# Reading a minibinder's interface with a NodB homology domain

The target, from a bacterial NodB homology domain-containing protein: MYDTYGCIIRGDTTQRQLALVFTADEYGAGAPFILDALNDDQIKGSFFLTGNYLRDAGNAKAIKRMVADGHYLGPHSDRHLLYCDWENRDSLLVSREVFDADLRANYTEMAKWGIDRSEALFFMPPYEWYNRRIVEWTEEQGGQLVNFTPGLRTAADYTYPEMGDRYMDSGKLYEQLLAYEAQHPSGLNGFIVLIHLGTDPRRMDKFYHRLPELIETLTLKGYVFKRIDKLFQ

The starting design, an 82-residue minibinder: LTPEQQAFLDILNRILNTMLDRVKDDYPDDPDAIEDMKRFIELGKNPDTSEAYPKILALAEKHKGNVEFIQALALYKYLMLR

Predicted complex (target, then binder):
């Protein structure tokens, strides 16, 4: 399933399979917990990592483990650039040259960890914000832009109580996910579910702490968890 | 300041300091860009957007060929003027 810009946003709605995708730039403290939860149930995830995250020596143990455990690793822009204006989405904030150099730099950092670009063609955009030009520029380099599936609120797991009305606690995020699955005929079939690998320390209520419960519940409902590059097959 | 206003100021300040580091790395021979990004950061701490925004616009226009200033202006508008 593609959105109006040509980004992939969902897999096959007739199959009980989904992808858990994790994004990281500045924060990654959830990586040990998330990797343990995935390994305990022998499932594979997908990690979209900025060059900022990959260059930080404090993340080396987590990155080695992501590779060794057989997860998908993909780019999230080297410097986590905002591609288009929030008020006018058709207005680009990067030139083609800046976009190409930034994406190439992200793949250069991934190559240092043994991830060849040909194995990592799915690209999750920084800020999950893009337009048709960004999709086209990605495709012209042999890649494919992907984003989380609309309908869930798990991408709000970056929020913390000091953000006031924008804050969504993890109990609400989890309840909304289960309600969506129950209320829609195709449930979470083909879903791309975004969870942040780490968040501001002011969010004590980490959504990824719900991951073991989420995996167990959805497994009992017959869902299979796929790498992003396996979800469309 | 309300707690919500302080939270958005903290987010903006954290992101702008990352952008300053990139200006230092990518434009080491442009002392005006480094100095003006520092000034952008100080203006971004001002909760009075009617006072700060015209000055922020002037800095972004002066550096309209610098991707970090384009990025900084877009984030300021989103976080502070929405």
């Amino acid at each position: 399933m593609y959105d109006t810009y040509g980004c992939i946003i969902r897999g096959d709605t007739t199959q009980r399979q989904l992808a858990l995708v994790f994004t990281a730039d500045e924060y990654g403290a959830g990586a040990p917990f998330i990797l343990d939860a995935l390994n305990d149930d022998q499932i594979k995830g997908s990690f979209f990592l900025t060059g900022n995250y990959l260059r930080d020596a404090g993340n080396a143990k987590a990155i080695k483990r992501m590779v060794a455990d057989g997860h998908y690793l993909g780019p999230h822009s080297d410097r986590h650039l905002l591609y288009c204006d929030w008020e006018n989405r058709d207005s680009l904030l990067v030139s083609r040259e800046v976009f190409d150099a930034d994406l190439r730099a992200n793949y250069t950092e991934m190559a240092k960890w043994g991830i060849d670009r040909s194995e990592a063609l799915f690209f999750m955009p920084p800020y999950e914000w893009y337009n048709r030009r960004i999709v086209e520029w990605t495709e012209e380099q042999g890649g494919q832009l992907v984003n989380f599936t609309p309908g869930l609120r798990t991408a709000a797991d970056y929020t913390y109580p000091e953000m006031g009305d924008r804050y969504m606690d993890s109990g609400k995020l989890y309840e909304q996910l289960l309600a969506y699955e129950a209320q829609h005929p195709s449930g979470l079939n083909g879903f791309i579910v975004l969870i942040h690998l780490g968040t501001d320390p002011r969010r004590m209520d980490k959504f990824y702490h719900r991951l073991p419960e989420l995996i167990e519940t959805l497994t009992l409902k017959g869902y299979v968890f796929k790498r992003i590059d396996k979800l469309f097959q | 300041l309300t707690p919500e206003q302080q939270a958005f100021l903290d987010i903006l300040n954290r992101i702008l300091n990352t952008m300053l580091d990139r200006v230092k790395d990518d434009y080491p021979d442009d002392p005006d860009a480094i100095e003006d990004m520092k000034r952008f950061i100080e203006l971004g701490k001002n909760p009075d957007t009617s006072e700060a925004y015209p000055k922020i616009l002037a800095l972004a226009e002066k550096h309209k060929g610098n991707v970090e200033f384009i990025q900084a202006l877009a984030l300021y508008k989103y976080l502070m003027l929405r």

The site is built mostly from target loops. Binder helix 1 runs past the target's Y160, E162 and R166, on past R202, E26 and Y27, and reaches R79. Binder helix 4 lies against the target's L81, L82 and L93, with D85, W86 and E87 nearby.

All structures and outcomes here come from a structural model, so they are plausible predictions that no experiment has checked. Each trial mutates the working design, meaning the best one so far, and is compared with it.

## The leucine patch and the middle of helix 1

What does A74W do on helix 4, where the binder's alanine only grazes target L82, W86 and L93? The mutation is computed to be strongly unfavorable. The variant has no reliable bound arrangement, so there are no new contacts to read. Probably the helix sits too close to the target to leave room for tryptophan.

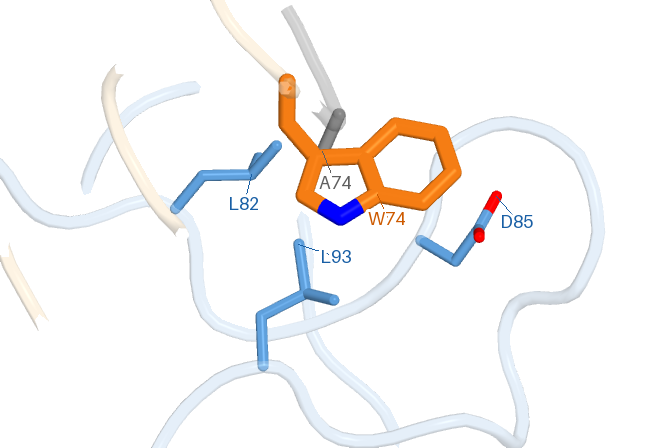
A74W beside target L82, D85 and L93, with the old side chain in gray, the new one in orange and target residues in blue. These views use one predicted model apiece and draw its polar contacts as dashes; the text follows the consensus of the predictions, so the two can differ.

How does I11M/I70L/Q71I fare? Binder I11 brushes target Y160 and M163, I70 rests on target L93, and Q71 lies against target L81 and L82 while hydrogen bonding to the L82 backbone. The predicted effect is large and negative, and the binder cannot be placed with confidence. Isoleucine cannot make glutamine's side-chain hydrogen bond, although any of the three mutations could contribute.

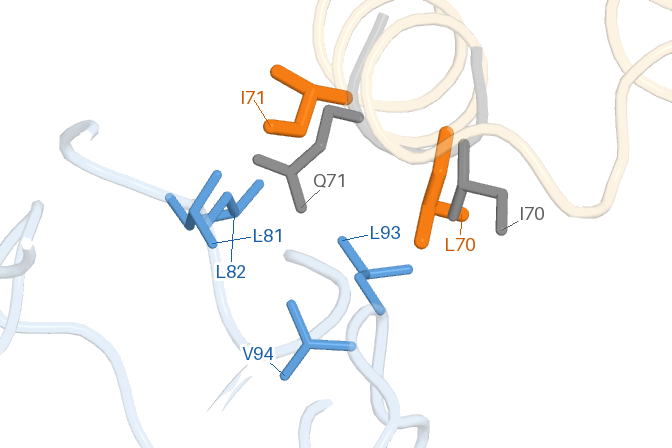
Q71I and I70L, overlaid on the earlier design's pose, with target L81, L82, L93 and V94.

Does the kind of positive side chain matter in R14K? The binder's arginine forms salt bridges with target E26 and D200, hydrogen bonds to Y27 and sits near the like-charged R202. The swap is computed to be about neutral, and the working design keeps R14. Lysine retains the E26 and Y27 contacts, and losing the D200 bridge may be offset by less repulsion from R202.

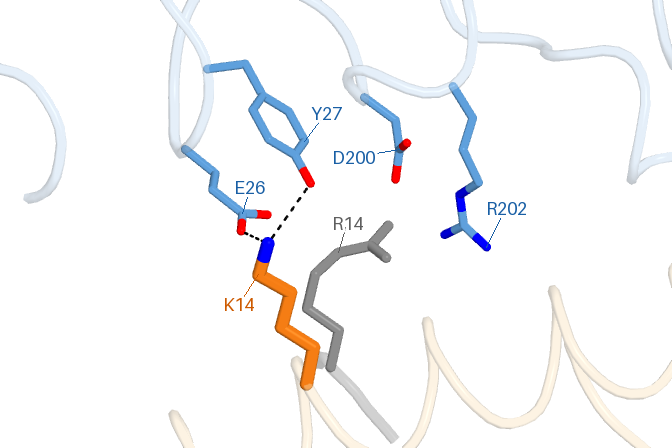
R14K among target E26, Y27, D200 and R202.

What about R14V/I70L/Q71V, which alters that same arginine along with the binder residues on target L93, L81 and L82? This combination is computed to be highly unfavorable, with no dependable pose. Valine can reproduce the polar contacts of neither R14 nor Q71, a plausible cause, but the trial does not separate the mutations.

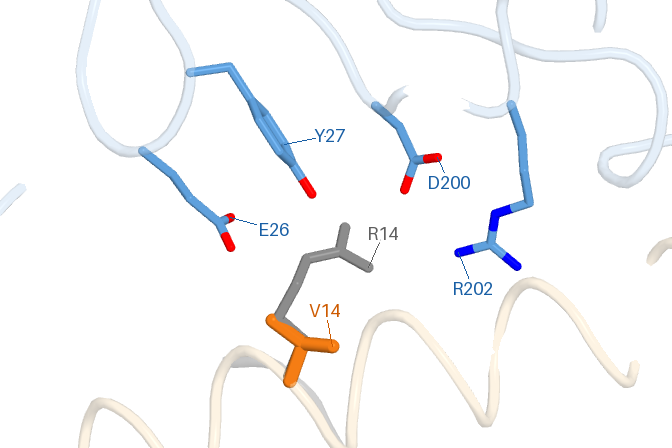
R14V, superimposed on the earlier design's pose, near target E26, Y27, D200 and R202.

Can nonpolar side chains stand in for polar ones in D10L/Q71M/K77M? Binder D10 pairs with target R202, Q71 holds the target's L82 backbone, and K77 bridges to target D85 and E87. The predicted effect is sharply negative. No convincing complex emerges, perhaps because polar contacts vanish from both helices at once.

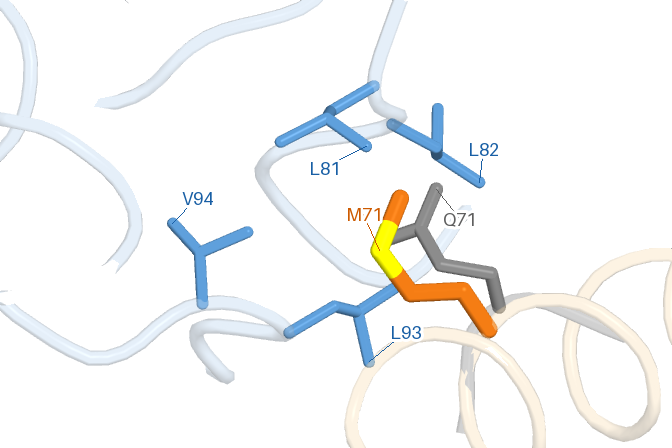
Q71M, placed on the earlier design's pose, with target L81, L82, L93 and V94.

## The start of helix 1 and its partners

What happens with F8E, where the binder's phenylalanine leans on target R166? The computed result is essentially unchanged, so F8 stays. Glutamate forms a salt bridge with R166, and binder E4 gains a backbone-to-backbone hydrogen bond with target E162. These polar contacts seem to be worth about as much as the ring packing they replace.

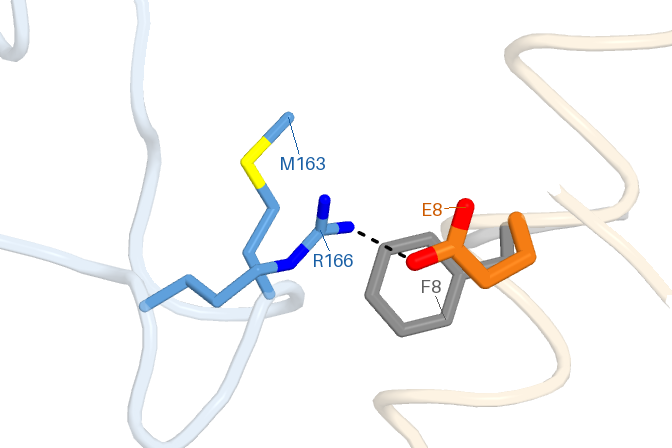
F8E next to target M163 and R166.

And E4G/V67D/Q71V? Binder E4 makes only light contact with target E162 and M163, as V67 does with target L93, V94 and V98, while Q71 sits on target L81 and L82. The set is computed to be very unfavorable and leaves the binder's position uncertain. Glycine may loosen the helix, aspartate puts a charge beside nonpolar residues, and the Q71 hydrogen bond is again removed.

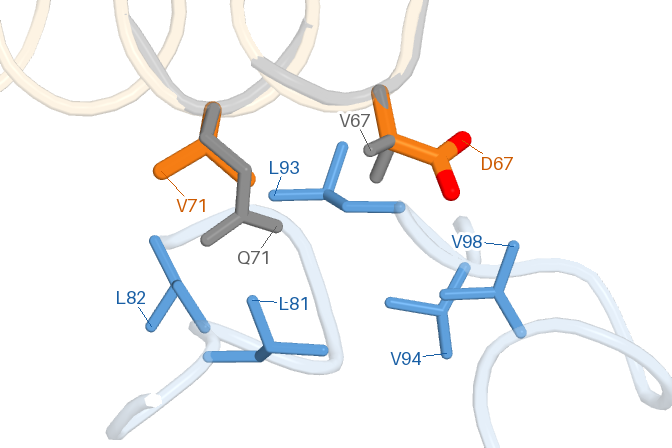
Q71V and V67D, mapped onto the earlier design's pose, with target L81, L82, L93, V94 and V98.

## Along the target loop from R79 to E87

What does an aromatic ring do in R22Y, where the binder's arginine presses against another positive residue, target R79? The predicted effect is large and positive, and Y22 enters the working design. Tyrosine still lies against R79 and adds hydrogen bonds to its backbone and to target N52. Elsewhere, binder E4 gains the backbone bond to target E162, and R14 loses its packing against target E26. The likely benefit is that well-placed hydrogen bonds replace charge repulsion.

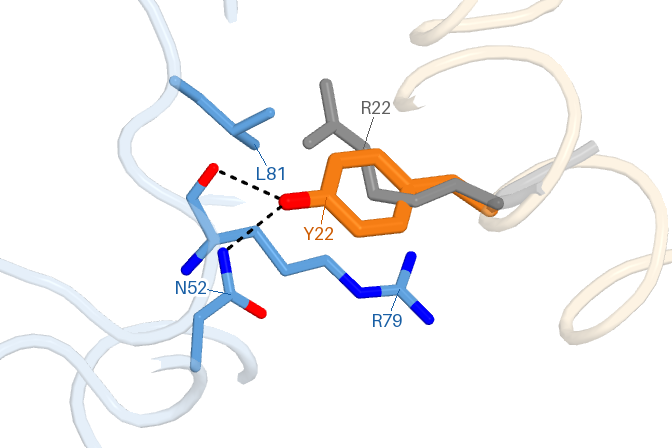
R22Y with target N52, R79 and L81.

What does Q71M do alone, replacing the glutamine that touches target L81 and L82 and bonds to the L82 backbone? It is computed to be strongly unfavorable, and no trustworthy pose remains. Methionine is similar in length and should suit neighboring leucines, which points to the missing amide. That loss may also help explain the earlier combinations that mutate Q71.

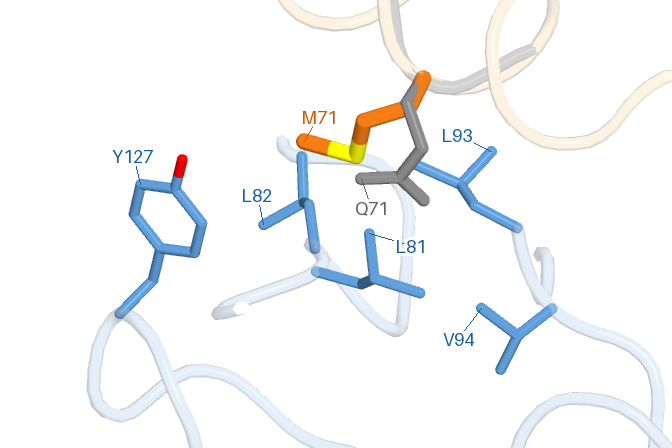
Q71M, overlaid on the earlier design's pose, among target L81, L82, L93, V94 and Y127.

How does a larger ring compare in Y22W, given the tyrosine's hydrogen bonds to target N52 and the R79 backbone? Here the predicted effect is negative. Tryptophan keeps the packing against R79 but makes neither bond, suggesting that tyrosine's hydroxyl matters as well as its ring.

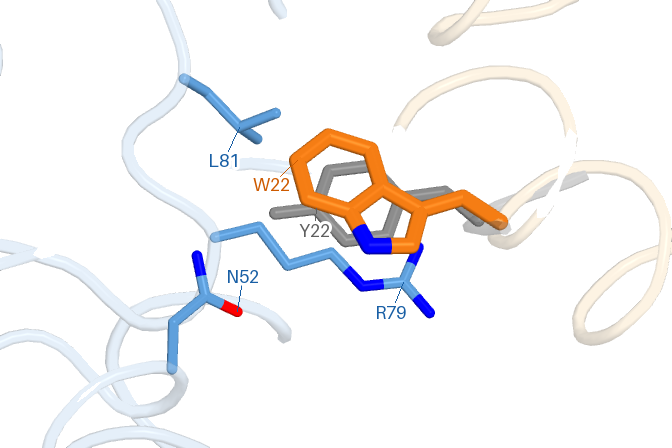
Y22W beside target N52, R79 and L81.

What comes of K77Y, with the binder's lysine now only skimming target D85 in the working design? The mutation is computed to be highly unfavorable. Tyrosine settles against target E87, and binder R82 gains packing and a salt bridge there too. These added contacts do not explain the result.

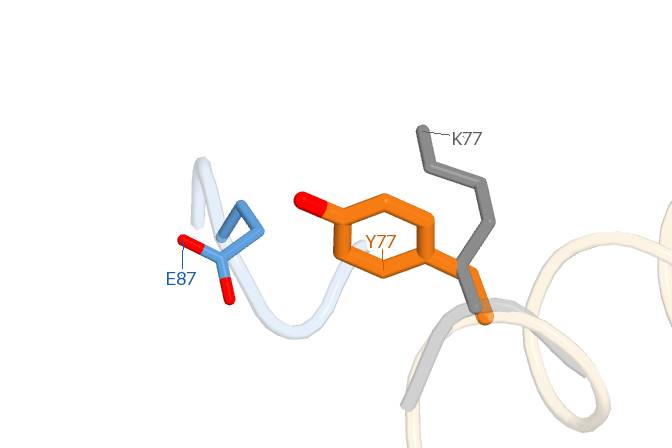
K77Y alongside target E87.

One position along, what does Y78H do to the binder ring resting on target W86? The predicted effect is positive, and H78 is carried forward. Histidine rests on W86 too, so the contacts give no clear reason. A smaller ring may simply fit this spot more easily.

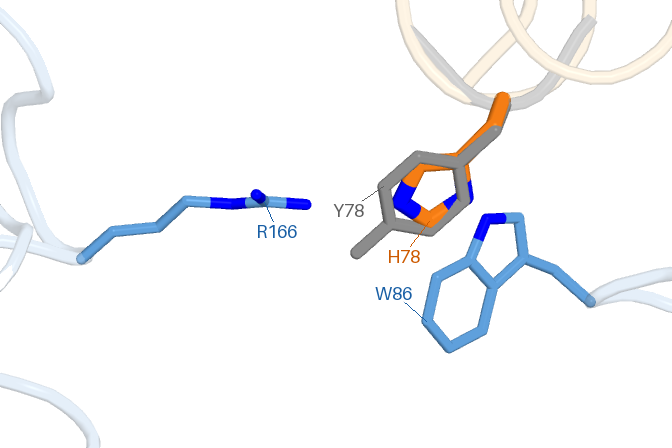
Y78H with target W86 and R166.

## Across the faces of both helices

How does M19W/Y22Q/D26W play out? Binder M19 lightly touches target L81, and D26 forms a salt bridge with target R79. Y22 lies against both of those target residues and hydrogen bonds to N52 and the R79 backbone. Together the mutations are computed to be very unfavorable, without a credible bound pose. Disrupted polar contacts and crowding by the tryptophans are both possible causes.

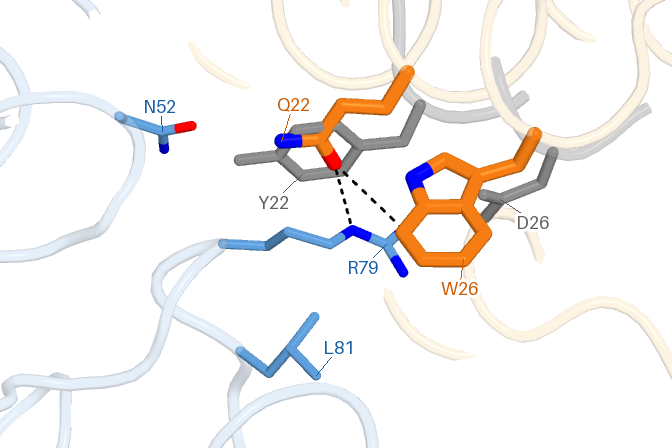
Y22Q and D26W, superimposed on the earlier design's pose, with target N52, R79 and L81.

What does a little more bulk do in A7V, where the binder's alanine nestles against target Y160 and E162? Its predicted effect is negative. Valine also reaches target M163, but binder E4 loses its own M163 contact and its backbone bond to E162, and binder R14 loses its bridge to target D200. The branched side chain may nudge helix 1 out of place.

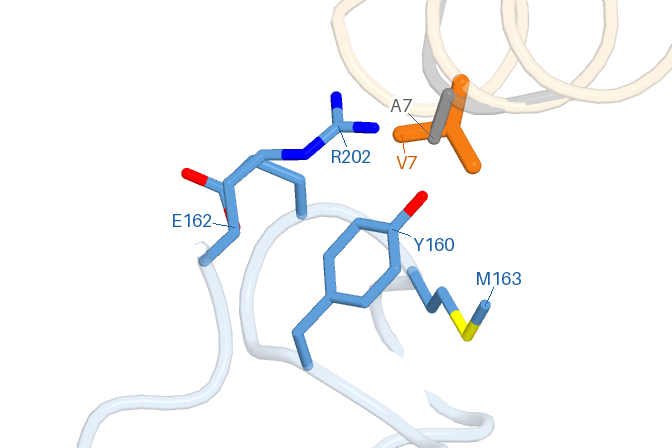
A7V among target Y160, E162, M163 and R202.

What follows from F8D/E68Y/L75H? In the working design, F8 leans on target R166, E68 pairs with target R79, and L75 contacts target L82 and Y127. The trio is computed to be favorable, and all three mutations are kept. D8 forms a salt bridge with R166, Y68 hydrogen bonds to R79 and lies against target L81, and H75 keeps leucine's partners. Binder E4 and D25 also gain salt bridges to R166 and R79 respectively, and H78 hydrogen bonds to target E87. The wider polar network probably helps, though no single mutation can take the credit.

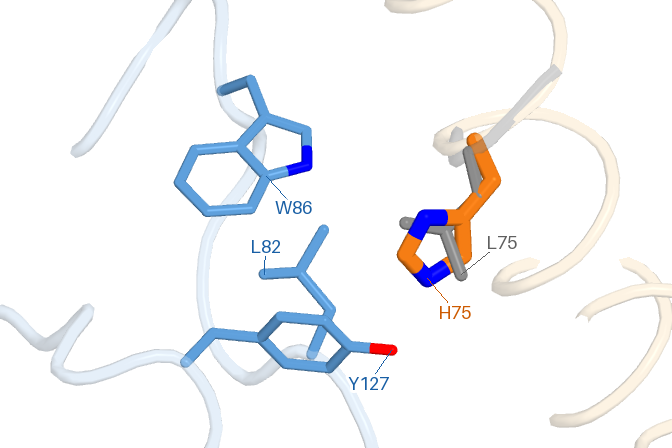
L75H beside target L82, W86 and Y127.

## The whole interface

The best design carries F8D/R22Y/E68Y/L75H/Y78H. Relative to the start, the predicted effect is large and positive, and the interface is modelled with confidence.

Its sequence: LTPEQQADLDILNRILNTMLDYVKDDYPDDPDAIEDMKRFIELGKNPDTSEAYPKILALAEKHKGNVYFIQALAHYKHLMLR

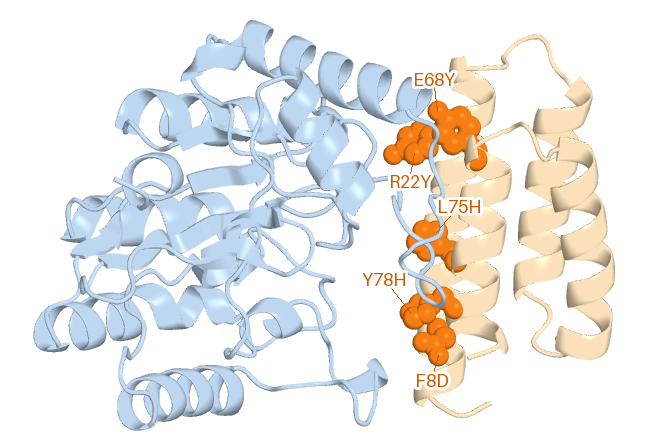
The final complex, with the target in pale blue, the binder in pale orange and side chains that differ from the start as orange spheres.

On binder helix 4, the predictions favor glutamine at 71, which reaches a backbone hydrogen bond amid the target's leucines. Nearby, I70 and a small A74 meet target L93, and histidine is preferred to tyrosine at 78, against target W86. Binder Y68 and H75 are supported only as a group with D8.

On helix 1, they favor tyrosine at 22, offering a ring to target R79 and hydrogen bonds to that backbone and N52. Position 14 accepts arginine or lysine opposite target E26 and Y27, and position 7 prefers alanine to valine. Acidic binder residues face the target's arginines: E4 and D8 at R166, D10 at R202, and D25 and D26 at R79.

The predictions argue against a nonpolar replacement for binder Q71, extra bulk at 7 or 74, tyrosine at 77, and an arginine at 22 facing the target's own R79.